# Tuning a helical minibinder against a DUF4404 family protein

The binder covers a mostly helical surface of its target, a DUF4404 family protein from an Anaerolineales bacterium. Histidines, leucines and alanines run along this face, with charged residues around them and a loop at one end. The 90-residue binder meets it mainly through its second and third helices.

Target sequence: MDNKENQTQVHTLLRQLHHELRHVDQISDRDRELLNHLSQHLEAALAQAGQPDEPLSSRLEAAVAELTTTHATIVSLLNQISAALSNMGI

Starting binder: MSKVDKAYKEIIKIAKKALKEADEKELKKLLKKMRKLDHDIYVKVIRLIRQGLHKGEEYKRLSSYEKRLMRLIRRISRRYRRLKRLRRRQ

In silico complex, binder last:
């Protein structure tokens, strides 16, 4: 799978994450805001030409370290995003 | 004024000038610095969210820095790639 396909997958997963965040009731306001911020940051970073010097996976990991949610769908989406970023080498 | 405020103001000044005047090597070095600062600000913002401070003045200020910095990174990246393509055609 090439980087264009992986990038499209990340965008799709981020859209799914946004959808879940709008509909889920059982997460804290802090977790919701943190996930929205992560999503916006990743979208903006993916729009950049060229590779960042620091991998985007590091930013995902930093955000996940601050989360308290155990919501299964959200955790699954975050794992899939992490895998896609890893496949891109970012 | 904090360290991050000073670093932000300085890098914005340099970036605006670089959009008009910098050569390929200067743009490459600037992008490394901008991306490092972007990550530092990102970490500070997610920690403010975790602390429940995501409606305060520090959060608002750093979030605006982050948004502006990412827009400039995109523009600097675009100019860097254009100059790199022109060099390779020669």

Every structure and binding effect described here is a computational prediction, not a measurement. Each design mutates the template, meaning the best binder so far, and is compared with it.

## Design 1: I46M and Y59W

I46M and Y59W together may render the binder far less potent than the template. Binder I46, in helix 2, lies against target A62 and E66, while binder Y59, in helix 3, hydrogen-bonds to target E33. Tryptophan lacks tyrosine's hydroxyl and methionine is more flexible than isoleucine, but the variant has no reliable pose, and neither mutation can be singled out.

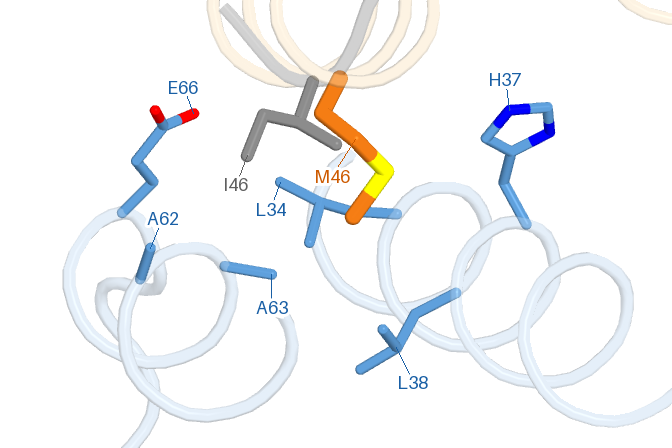
I46M near target L34, A62 and E66, with the old side chain gray, the new one orange and target residues blue. Only one of the repeated predictions is pictured each time, with dashes for its possible hydrogen bonds; the description keeps to bonds found in a majority of the models.

## Design 2: K32N

There is reason to expect that K32N makes binding neither stronger nor weaker. Lysine and asparagine at this helix 2 position both rest against D53 in the target's loop, so the positive charge appears dispensable. The template stays.

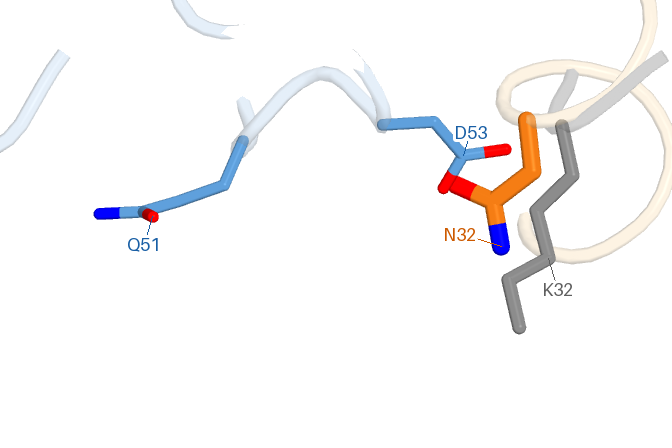
K32N beside target Q51 and D53.

## Design 3: E66A and R81D

With E66A and R81D, both in helix 3, predicted affinity is higher than the template's. Binder E66 gives up hydrogen bonds to target H37 and H41, and the alanine only grazes target Q40. Binder R81 loses its hydrogen bond to the target's A49 backbone, and the aspartate finds no lasting partner.

The pose shifts. Binder R35, D38 and Y42 lose their polar links to target R59, but R35 now meets target Q48, Y42 reaches target L38, and binder Y59 hydrogen-bonds to target H37. The new seating may be worth more than the lost bonds, though this design cannot divide the credit. Both mutations enter the template.

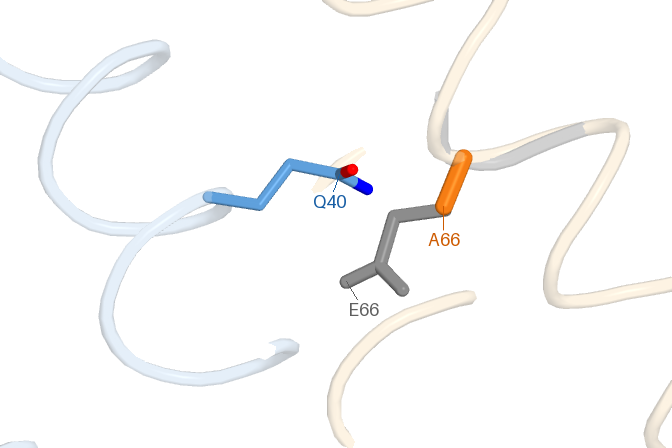
E66A near target Q40, with the old binder laid onto the new pose.

## Design 4: R74V and S77F

For the R74V and S77F variant, we'd expect much weaker binding. In helix 3, valine contacts target A44 and A47, where arginine only brushed A47. Phenylalanine leans on target Q48 but gives up serine's hydrogen bond to the A47 backbone. Meanwhile, binder R35, H39 and Y42 lose contact with target Q48, R59 and H37, respectively. The added hydrophobic packing may come at the expense of helix 2, and the pair is dropped.

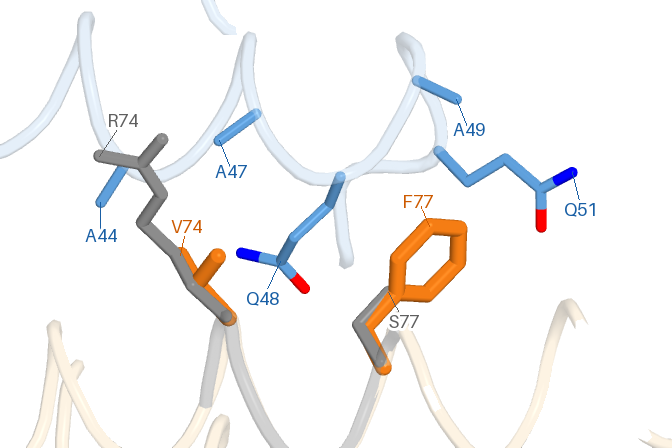
R74V and S77F near target A44, A47 and Q48, with the old binder laid onto the new pose.

## Design 5: H54D

Introducing H54D sharply lowers predicted affinity. Binder H54 sits in the loop between helices 2 and 3, against target R30. Aspartate might seem a natural partner for arginine, but target D29 and E33 are nearby and could repel it. With no dependable pose, that remains a guess. H54 stays.

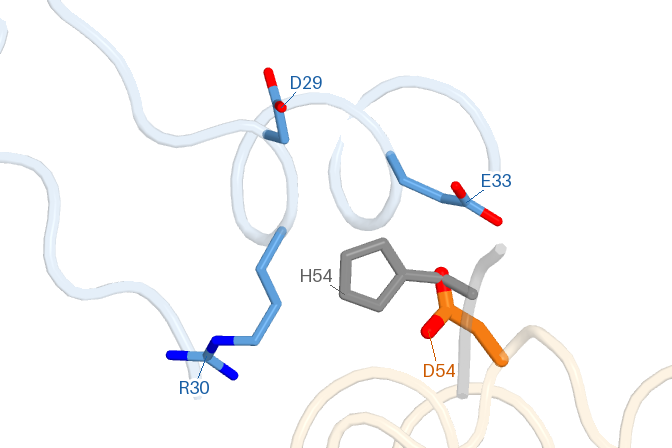
H54D near target D29, R30 and E33.

## Design 6: I73V

I73V may leave the binder about as potent as the template. The helix 3 isoleucine contacts target A44 and Q48, whereas the shorter valine only skims A44 and A47. Binder M70 gains contact with target E43. Close packing at position 73 seems to matter little, and the template is unchanged.

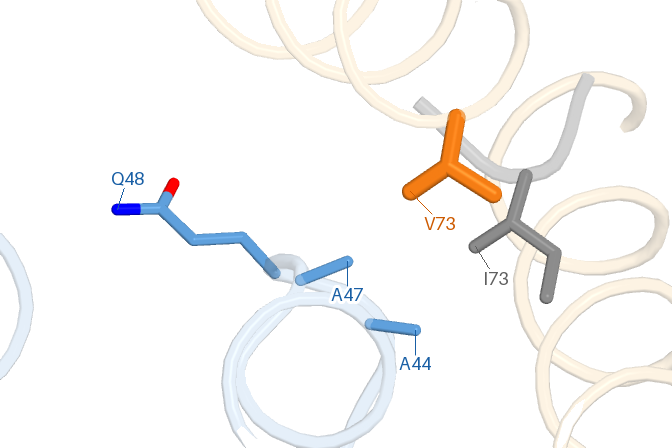
I73V near target A44, A47 and Q48.

## Design 7: D38K and H39W

There is reason to expect that D38K with H39W makes binding much weaker. In helix 2, binder D38 hydrogen-bonds to target H41, and binder H39 lies against target H41 and R59. A charge reversal and a bulkier ring could each disturb this patch, but no credible pose emerges to tell them apart. Neither is kept.

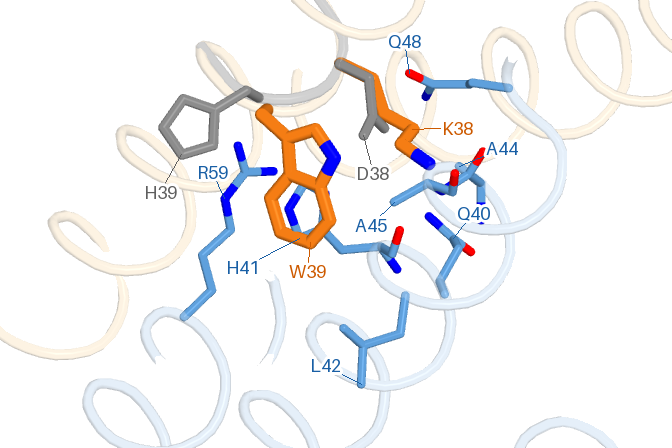
D38K and H39W near target H41 and R59, with the variant laid onto the earlier design's pose.

## Design 8: H39D

The H39D variant's modelled affinity is higher than the template's. Where histidine simply rested against target H41 and R59, aspartate forms a salt bridge with R59. Binder Y42 also gains contact with that arginine, and binder M70 with target E43. The new charge sits close to the target's acidic D53, but the salt bridge seems to outweigh any repulsion. H39D joins the template.

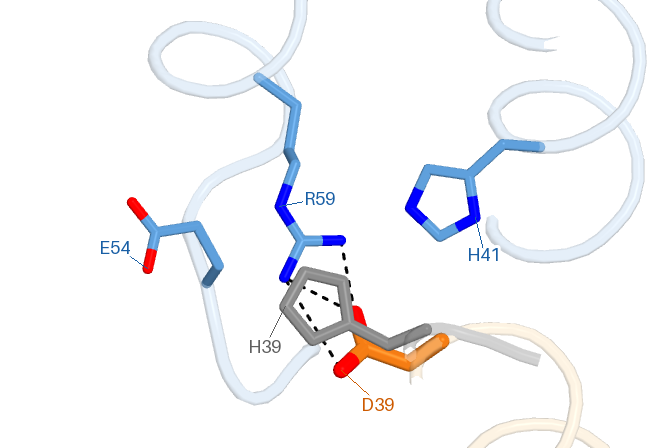
H39D near target H41, E54 and R59.

## Design 9: Y42W and A66V

With Y42W and A66V, we'd expect binding far weaker than the template's. Binder Y42, in helix 2, nestles among target H37, L38, H41 and R59, while binder A66 lightly touches target H37 and Q40. Both replacements add bulk and may crowd the interface, though the variant's pose is too uncertain to show it. Both are discarded.

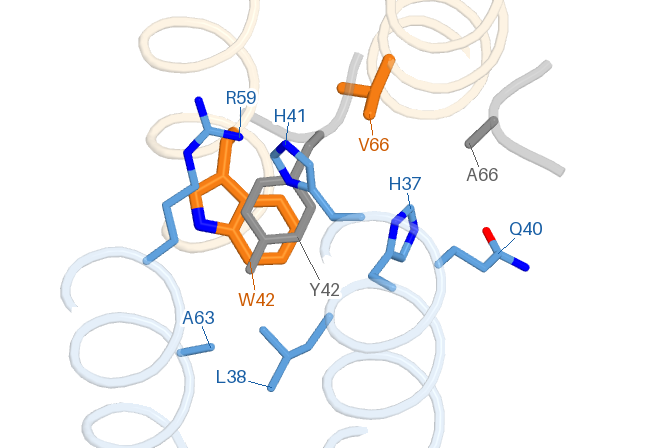
Y42W and A66V near target H37, L38, Q40, H41 and R59.

## Design 10: R35T and I49Q

Introducing R35T and I49Q greatly reduces predicted affinity. These positions lie far apart on helix 2: binder R35 contacts target Q48, and binder I49 sits against target R30, E33 and L34. Threonine shortens the reach of one, and glutamine puts a polar group on the other's hydrophobic contact. No reliable pose results, so the cause is unresolved, and the template stands.

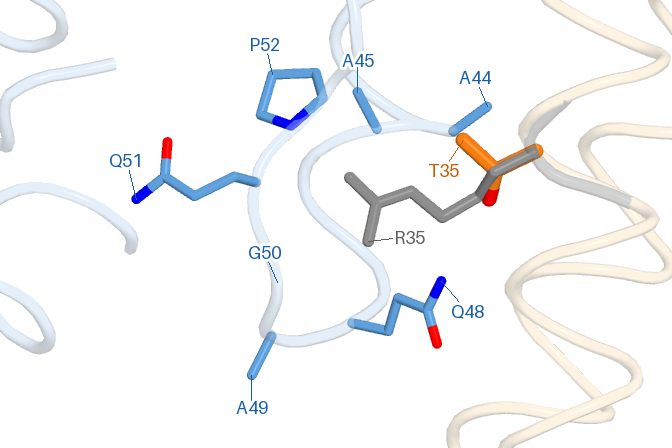
R35T near target A45, Q48 and P52, with the variant laid onto the earlier design's pose.

## Design 11: R35Y

R35Y may render the binder more potent than the template. Arginine contacts only target Q48, but tyrosine spreads across target H41, A44, A45, Q48 and P52. A broad, flat ring plausibly suits a patch floored by alanines and bordered by proline. Binder K28 also reaches target A49, while binder S77 loses its hold on target A47. R35Y is carried forward.

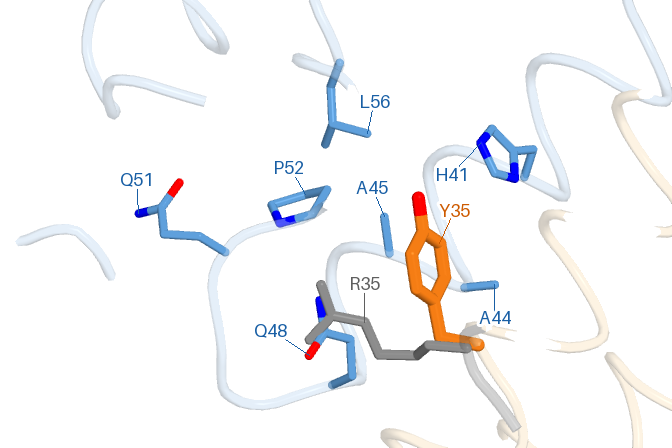
R35Y among target H41, A44, A45, Q48 and P52.

## Design 12: Y35K

There is reason to expect that Y35K makes binding weaker. Of tyrosine's partners, lysine retains only target A45, and binder K28 loses target A49. Like arginine before it, a flexible, charged chain seems to cover this patch poorly. Y35 stays.

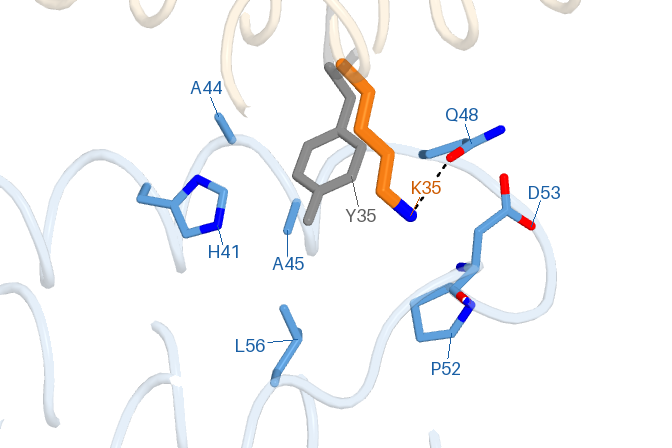
Y35K near target H41, A45, Q48 and P52.

## Design 13: Y42Q

Seemingly, the Y42Q variant's computed affinity is far lower than the template's. Glutamine keeps contact with target H37 and H41 but not L38 or R59, and binder S63 loses its hydrogen bond to H37. New hydrogen bonds from binder Y35 to target H41 and from the binder's A66 backbone to target Q40 apparently cannot make up for the ring's packing. Y42 is retained.

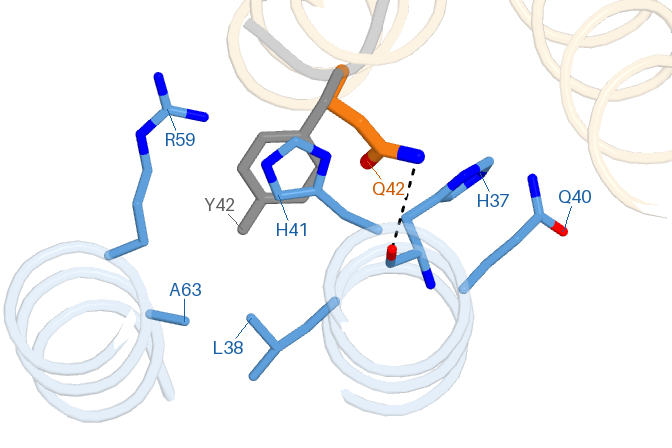
Y42Q among target H37, L38, H41 and R59.

## Design 14: A66E

For A66E, which restores the starting residue, we'd expect much weaker binding. Alanine hardly touches target H37, whereas glutamate hydrogen-bonds to target H18, N36 and Q40. However, the pose shifts, and binder K28, L31 and Y35 lose target A49, Q48 and H41, respectively. A small residue here probably lets helix 2 seat properly, which suggests that E66A contributes to the gain in design 3. A66 stays.

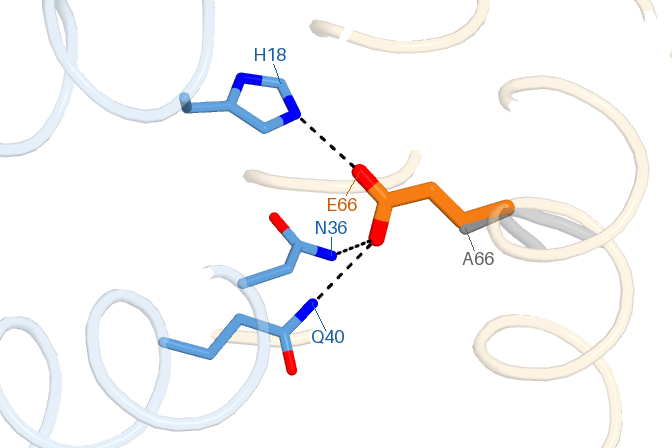
A66E near target H18, N36 and Q40, with the old binder laid onto the new pose.

## Design 15: Y35H

Introducing Y35H lowers predicted affinity. The smaller, more polar ring keeps target A45 and Q48 but loses H41, A44 and P52. Binder K28, L31 and D38 also lose packing, although binder S77 regains its bond to the target's A47 backbone. Aromatic character alone appears insufficient, and tyrosine remains.

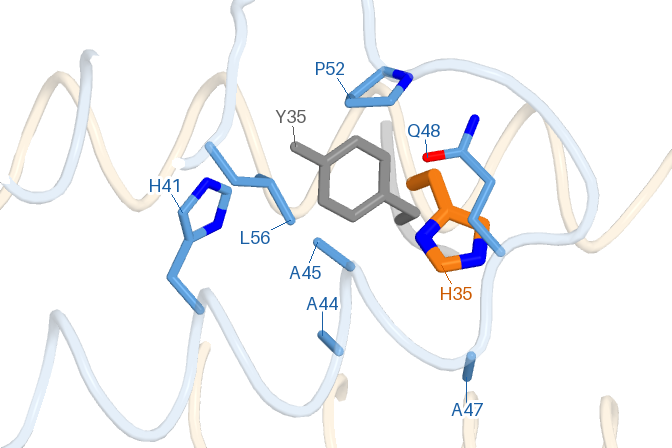
Y35H near target H41, A44, A45, Q48 and P52.

## Design 16: I73M

I73M may leave potency on par with the template's. Both side chains rest on target A44. Binder S77 regains contact with target A47, and the binder's A66 backbone bonds to target Q40, without evident benefit. As with valine, the position seems tolerant, and I73 stays.

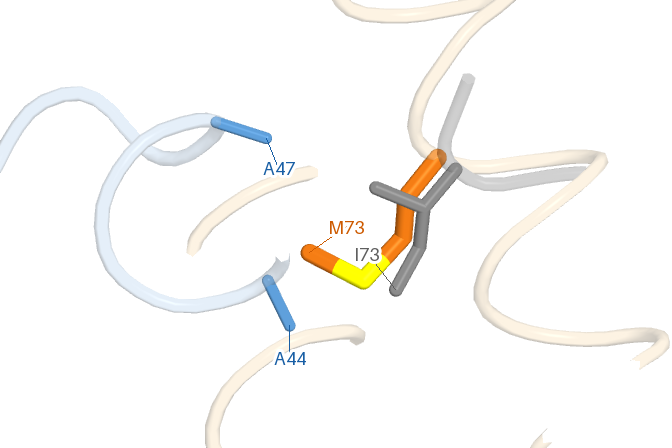
I73M near target A44 and A47.

## The best design

The best binder is design 11, which carries R35Y, H39D, E66A and R81D. It has a confidently modelled interface and is predicted to bind far better than the starting binder.

Final binder: MSKVDKAYKEIIKIAKKALKEADEKELKKLLKKMYKLDDDIYVKVIRLIRQGLHKGEEYKRLSSYAKRLMRLIRRISRRYDRLKRLRRRQ

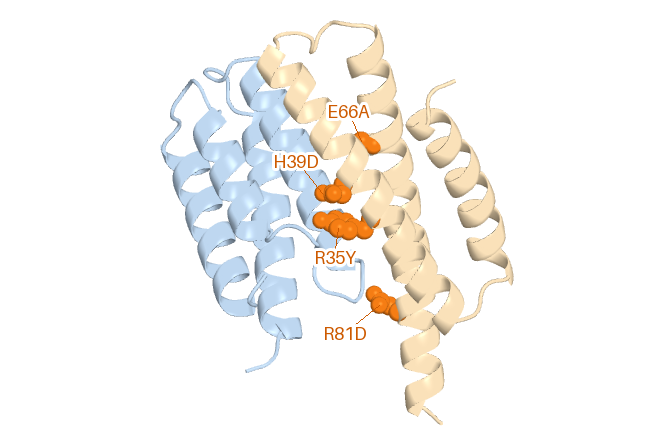
The final complex, with the target pale blue, the binder pale orange and side chains that differ from the start as orange spheres.

## What this target wants

The predictions favor two tyrosines on binder helix 2: Y35 over the target patch from H41 to P52, and Y42 among target H37, L38, H41 and R59. Between them, they favor an aspartate at binder position 39 to pair with target R59. Position 66 does best with alanine, and binder H54 is preferred to aspartate.

Binder D38 and Y59 supply hydrogen bonds to target H41 and H37, respectively, and binder I49 covers target L34. They are sensible to keep, though each is changed only in a pair, as is position 81. Binder position 32 accepts asparagine, and position 73 accepts valine or methionine.

The models argue against lysine, arginine or histidine at binder position 35, glutamine at 42 and glutamate at 66. Extra hydrogen bonds appear to be a poor trade when they cost helix 2 its packing.